The binder covered one edge of the ribosomal processing cysteine protease Prp from Eubacteriales. This surface was made up of neighboring strands from the two ends of the chain, together with the loops beside them, and it mixed exposed hydrophobic side chains with charged ones. The binder was a 116-residue nanobody that approached it with all three CDRs and part of its framework.

Target sequence: MITVTVFNKNNKIVGVQLEGHAEFGRRGRDIVCSAVSILYINLVNSLENFTDDEKELNGDKKINFQNVILKSMPSDKAELLFQSFLLGITTIEEKYGRKYILILNQEV

Starting nanobody: QVQLQESGGGLVQAGGSLRLSCAASGNTFDNFVNGWYRQAPGKEREFVAGIKRGATDYADSVKGRFTISRDNAKNTVYLQMNSLKPEDTAVYYCAAFDLDTGEDYWGQGTQVTVSS

Computed backbone of the complex, before any changes:
Amino acid sequence: MITVTVFNKNNKIVGVQLEGHAEFGRRGRDIVCSAVSILYINLVNSLENFTDDEKELNGDKKINFQNVILKSMPSDKAELLFQSFLLGITTIEEKYGRKYILILNQEV
Amino acid sequence: QVQLQESGGGLVQAGGSLRLSCAASGNTFDNFVNGWYRQAPGKEREFVAGIKRGATDYADSVKGRFTISRDNAKNTVYLQMNSLKPEDTAVYYCAAFDLDTGEDYWGQGTQVTVSS
């Protein structure tokens, strides 16, 4: 299973966190893991190239952990990029099921 | 190695409440997600609620009525079910997902029946 934690503050997304992995060699789980990873990479690259929002990037491959967290409330551009990312993740969740990918919400 | 046991199922009238418990034997404190799933007769198993630490999610059909929680001291996950409807009738399963290994663990299920 992969979890995507959405960090919310004042009804805005201020960060996202990926944890977990699919089993190696299982086609359905490998596809989900790859799709989530490219959406995350695109989110981080877009935040860096298209916004001036200050952010913290963390990762640890040993525990299958990555996050991006804004240091302040999101700009309109950053909010749009988070919403676009979440739309992609929700589509994967609906297609493959909440056994393989789960979106979690946390207030900060 | 994790073993899960559900309890608290039963028969209840529509509009009533039940609290399901899922007791875990073994370590479920590390990098785990806990969840509740349900299966009605003739239907596929569906997601109900999930929790990792303080982060949660719910199926749209149960939002505002069900609450998932975890007691770390008791190594137990709860599902508080309020405003129950006949369509909530199912076998409820607790699950634990190890995010480090990809292993998943399932309980045997507890029957919940909601009468009109």

All structures and effects described here were predicted by modelling, and although plausible, none was checked by experiment. Residues are numbered sequentially along each chain, without an antibody numbering scheme. Every substitution was made in the nanobody, and each round was compared with the working design, the best one up to that point.

At the start, CDR2 ran alongside the target's I103, L104 and N105, while CDR3 lay over the target's M1, T3, E19 and G20. Framework residues Y37 and F47 met the loop around the target's R98.

## Round 1: D104->E

D104 in CDR3 only grazed the target's K99. With D104->E, predicted affinity was essentially unchanged, and the starting sequence remained the working design. The longer glutamate formed a salt bridge with K99, but an exposed pair of flexible side chains may gain little over contact with water.

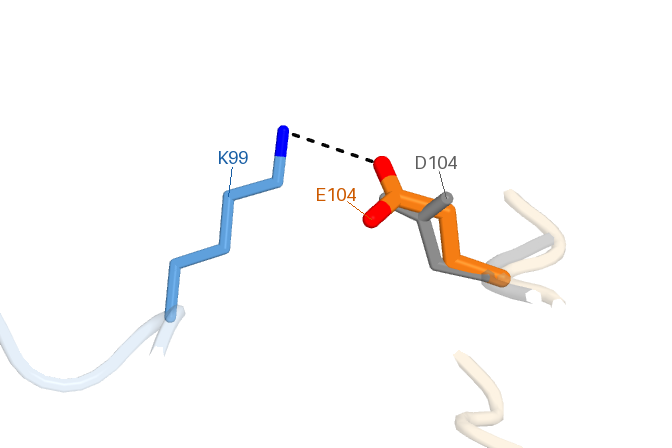
D104->E beside the target's K99, with the old side chain in gray, the new one in orange and target residues in blue. The close-ups each come from a single predicted structure, whose polar contacts are dashed; the text counts only contacts that most of the models share.

## Round 2: Y58->F

Y58->F removed the hydroxyl from a CDR2 tyrosine in light contact with the target's R98. The variant ranked about level and was not kept. F58 made a hydrogen bond to R98 through its backbone, and the hydroxyl appeared dispensable.

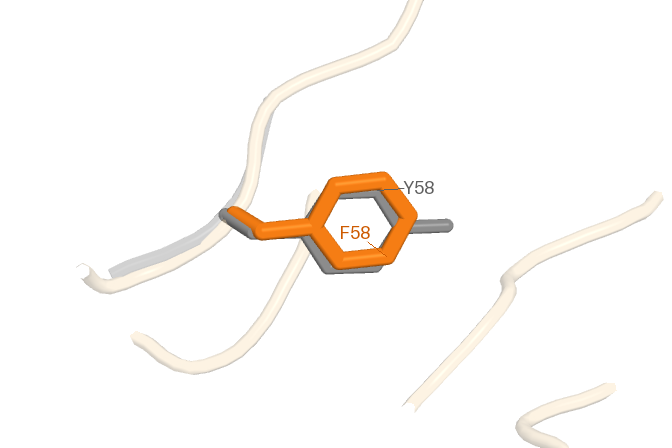
Y58->F, with no target residue near enough to be drawn.

## Round 3: V33->D and T101->I

V33 in CDR1 rested against the target's M1, and T101 in CDR3 brushed its H21. Together, V33->D and T101->I gave a large predicted loss and were dropped. The model could not place this variant with confidence. Putting a charge against a methionine is a plausible cause, although neither substitution was tested alone.

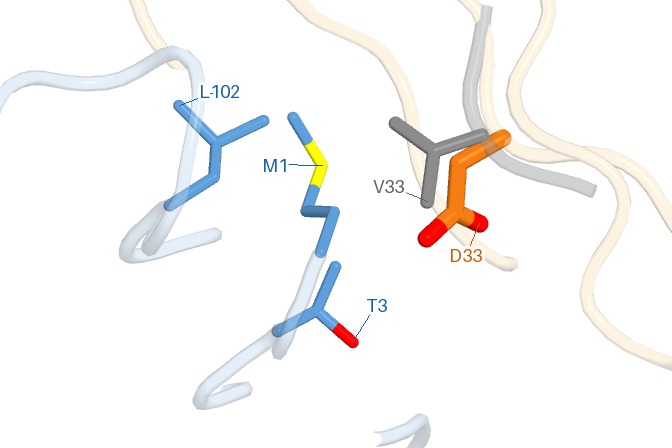
V33->D, laid onto the earlier design's pose, with the target's M1, T3 and L102.

## Round 4: D57->G

D57->G removed a CDR2 side chain that lay against the target's I103 and L104, close to the like charge of its E93. The variant was predicted to bind more tightly and became the working design. G57 kept only slight contact with I103 and L104. Relief of charge repulsion probably outweighed the lost packing, and glycine may also have let the backbone settle more easily.

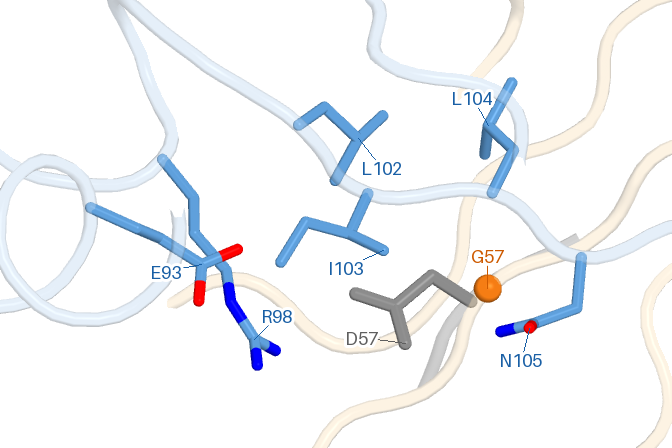
D57->G among the target's E93, R98 and L102 to N105.

## Round 5: T101->Y

In the working design, T101 had a marginal contact with the target's E23. Predicted affinity was lower with T101->Y, so threonine stayed. The tyrosine made the same marginal contact, which left the loss unexplained.

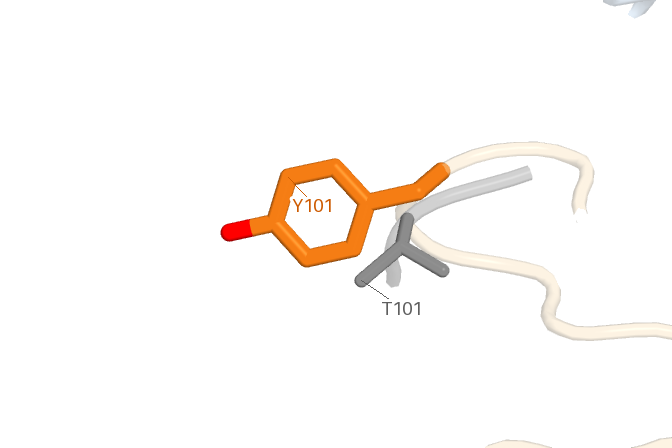
T101->Y, with no target residue within drawing range.

## Round 6: A55->N and T56->E

A55->N and T56->E changed adjacent CDR2 residues. A55 sat against the target's L104, and T56 shared a backbone hydrogen bond with its N105. The pair was predicted to be severely damaging and was discarded. No reliable binding pose emerged. Either substitution could have disturbed the close fit of CDR2 along the target's strand.

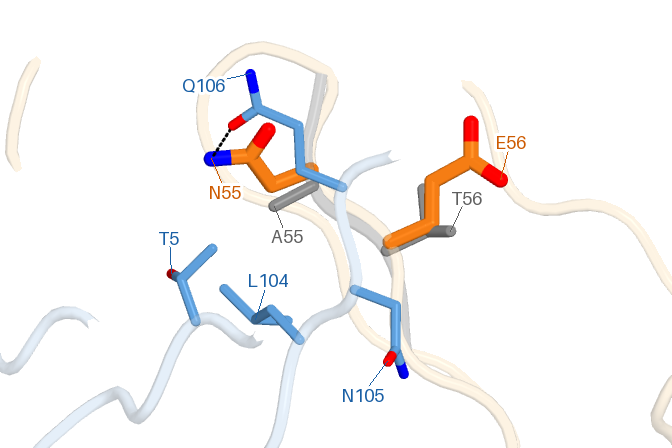
A55->N and T56->E near the target's T5, L104, N105 and Q106.

## Round 7: G50->S

G50, at the base of CDR2, lay just within reach of the target's L102 and L104. G50->S ranked far worse, and glycine was retained. Serine showed the same faint contacts, so these did not account for the result. There may have been little room for a side chain, especially a polar one, beside the two leucines.

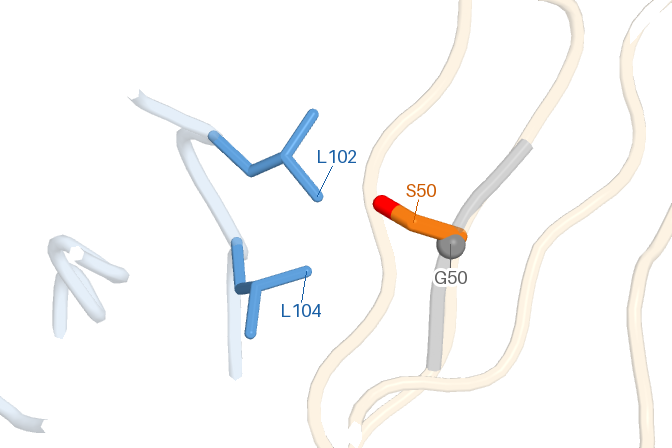
G50->S facing the target's L102 and L104.

## Round 8: Y58->L and D100->S

Y58->L was combined with D100->S in CDR3. Y58 skimmed the target's R98, and D100 loosely met its H21, I63 and N64. The pair was predicted to be tolerated, with no clear gain, and was not carried forward. L58 still skimmed R98, while S100 had no persistent partner. Neither original side chain seemed to contribute much.

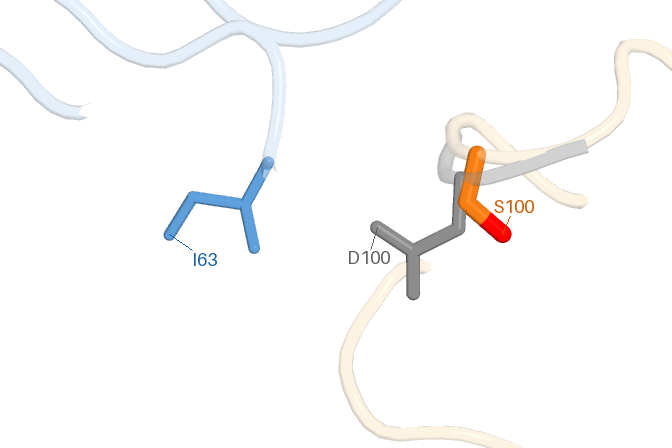
D100->S near the target's I63.

## Round 9: G54->N and L99->Y

G54 in CDR2 lightly touched the target's N105 and Q106, and L99 in CDR3 nestled against its M1, T3 and G20. With G54->N and L99->Y, the nanobody was predicted to bind more weakly, and both were set aside. N54 lay against Q106, and the nanobody's R53 gained a salt bridge with the target's E19. Y99, however, kept G20 while losing M1 and T3. That lost packing may have been the cost, though this round could not separate the two substitutions.

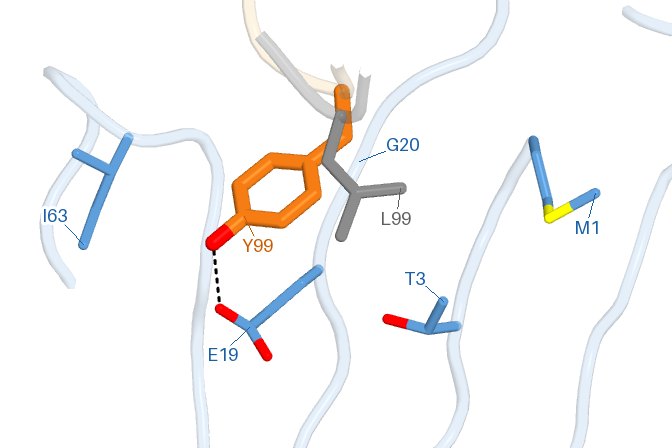
L99->Y with the target's M1, T3, E19, G20 and I63.

## Round 10: L99->Y

L99->Y was next made alone, again replacing the leucine that met the target's M1, T3 and G20. The result was a predicted loss, and leucine stayed. Y99 lay against G20 and made a backbone hydrogen bond to the target's H21, but again gave up M1 and T3. A flat ring apparently fitted this patch less well than a branched aliphatic side chain, which could also explain round 9.

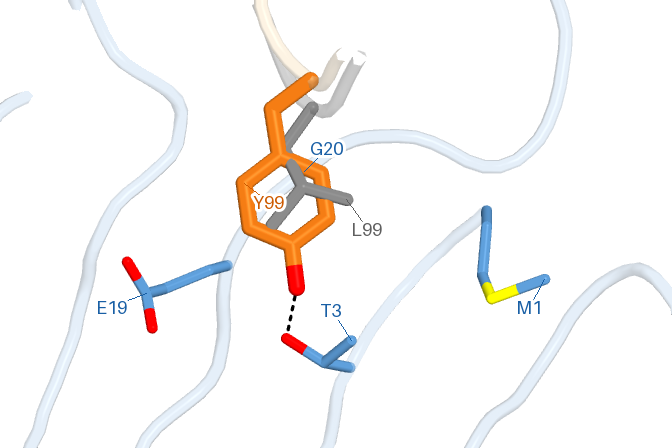
L99->Y over the target's M1, T3, E19 and G20.

## Round 11: V33->W and G54->N

V33->W enlarged a residue that now leaned on the target's T3, and G54->N replaced the glycine at the edge of its N105 and Q106. Predicted affinity was much lower, and the pair was rejected. The pose of this variant was uncertain. Since N54 had been compatible with a bound pose in round 9, crowding by tryptophan was the likelier cause.

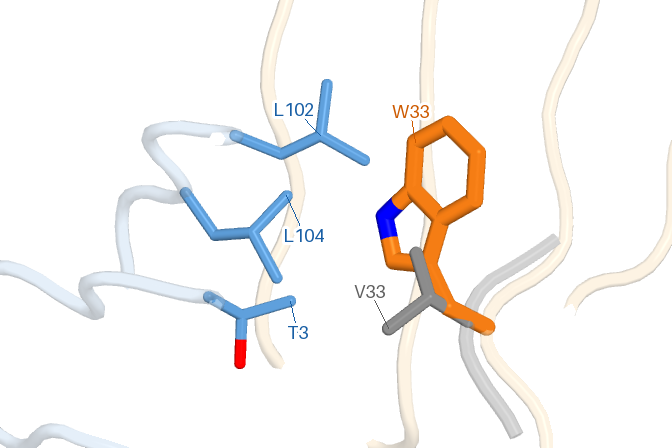
V33->W near the target's T3, L102 and L104.

## Round 12: I51->L and L99->Y

I51 in CDR2 made only glancing contact with the target's L104, while L99 covered its M1, T3 and G20. The combination of I51->L and L99->Y ranked far below the working design and was not kept. L51 remained at the fringe of L104. Y99 contacted T3, E19 and G20 and hydrogen-bonded to the T3 backbone, but missed M1, and the nanobody's R53 again paired with the target's E19. The loss exceeded that of L99->Y alone, suggesting that I51->L added to it, perhaps by altering how CDR2 was supported.

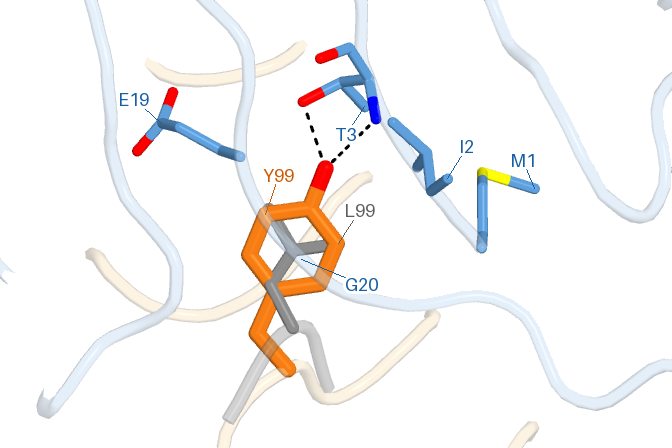
L99->Y alongside the target's M1, I2, T3, E19 and G20.

## Round 13: G54->E

G54->E put a long acidic side chain where glycine had only brushed the target's N105 and Q106. This substitution was predicted to be advantageous and joined D57->G in the working design. E54 lay against Q106, probably adding useful contact at a site exposed enough to accept a charge. Asparagine had also reached Q106, but was never assessed alone.

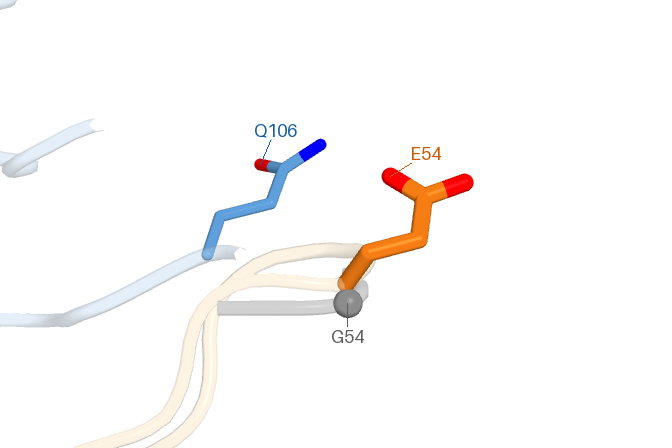
G54->E next to the target's Q106.

## Round 14: A55->S

A55->S added a hydroxyl to the methyl group resting on the target's L104. A large predicted loss followed, and alanine was retained. S55 kept the L104 contact and added a hydrogen bond to the target's Q106. That bond may not have repaid the cost of removing water from a hydroxyl beside a leucine.

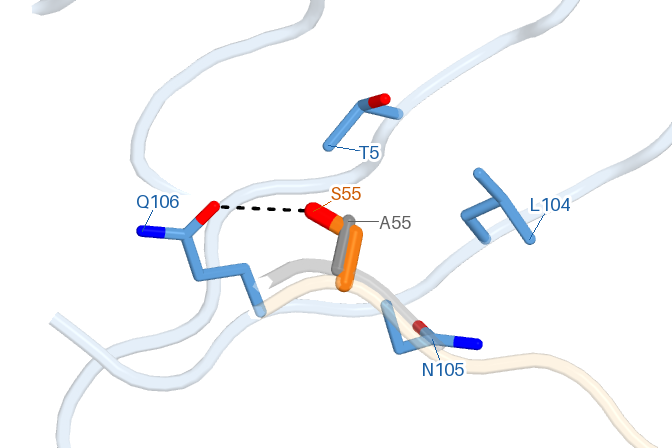
A55->S with the target's T5, L104, N105 and Q106.

## Round 15: A55->Y

A55->Y placed an aromatic ring at the same contact with the target's L104. The variant was predicted to bind far more weakly and was discarded. Y55 spread across the target's T5, F7, L104 and Q106, but making room for it may have strained the neighboring backbone pairing. Taken with serine and the asparagine of round 6, this suggested a site suited to a small, nonpolar residue.

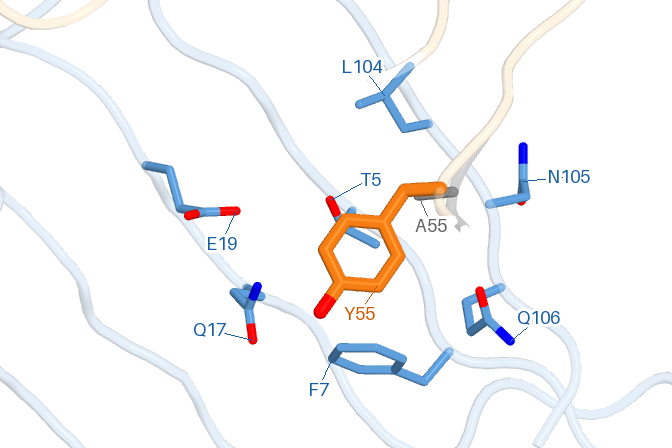
A55->Y among the target's T5, F7, Q17, E19 and L104 to Q106.

## Round 16: L99->F and D100->Y

L99->F and D100->Y introduced two rings into CDR3. L99 had contacted the target's M1, T3, E19 and G20, with a backbone hydrogen bond to H21, and D100 had grazed its H21 and I63. The variant ranked worse, leaving the working design unchanged. Y100 settled against I63, but F99 kept only a faint contact with G20, and the nanobody's K52 no longer lay against E19. The pattern fitted a preference for leucine at position 99, although the two effects were not separated.

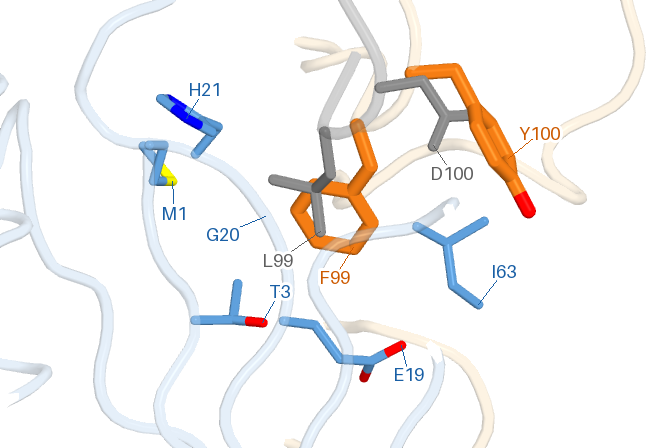
L99->F and D100->Y near the target's M1, T3, E19, G20, H21 and I63.

## Round 17: K52->L and D104->E

K52 in CDR2 lay against the target's E19 and formed a salt bridge with it, whereas the nanobody's D104 had no lasting target contact. With K52->L and D104->E, predicted affinity was higher, and both entered the working design. L52 fitted against the target's T3 and L104, and E104 just reached its K99. The nanobody's V33 lost contact with T3, and L99 with M1. D104->E had been neutral in round 1, on an earlier design, so the leucine was the likelier source of the gain. Hydrophobic packing may have been worth more than the lysine's salt bridge, particularly as R53 now paired with E19.

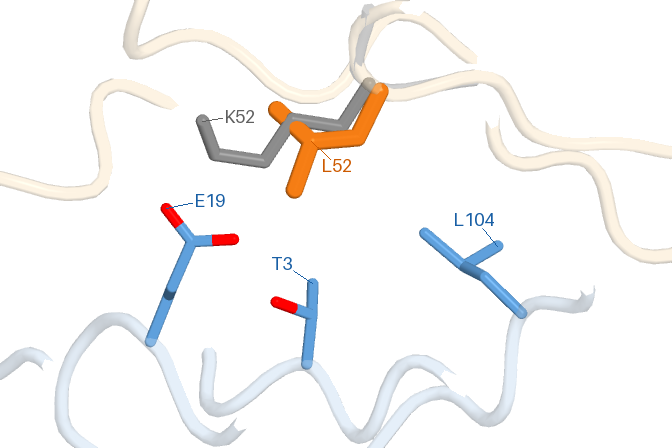
K52->L with the target's T3, E19 and L104.

## The final design

The best design overall carried K52->L, G54->E, D57->G and D104->E. It ranked far better than the start, and its interface was predicted with confidence.

Final nanobody: QVQLQESGGGLVQAGGSLRLSCAASGNTFDNFVNGWYRQAPGKEREFVAGILREATGYADSVKGRFTISRDNAKNTVYLQMNSLKPEDTAVYYCAAFDLDTGEEYWGQGTQVTVSS

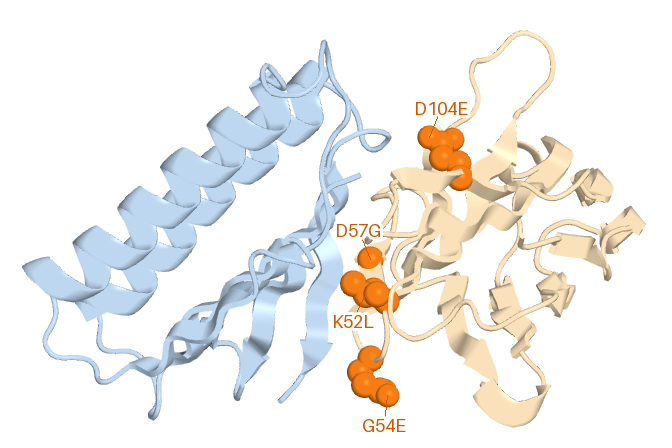
The whole final complex, with the target in pale blue, the nanobody in pale orange and side chains that differ from the start as orange spheres.

## What this target wanted from a binder

The predictions favored a close fit of CDR2 along the target's strand from L102 to Q106. T56 supplied the backbone hydrogen bond to the target's N105, and its L104 was best met by a small nonpolar residue at 55 and, probably, leucine at 52. Glutamate at 54 reached the target's Q106, R53 paired with its E19, and framework F47 covered its R98 and L102. Glycine was preferred to serine at 50, and to aspartate at 57 near the target's E93.

On the adjoining patch, the favored design held V33 and F97 against the target's M1, and L99 against its G20. Positions 58, 100 and 104 appeared more permissive.

The predictions argued against an acid at 57, polar or bulky residues at 55, rings at 99 and tyrosine at 101. Less certainly, since these were tested only in pairs, they disfavored charge or bulk at 33 and leucine at 51. An added hydrogen bond or salt bridge did not by itself ensure a predicted gain, and the favored substitutions mostly appeared to remove repulsion or add packing where there was room for it.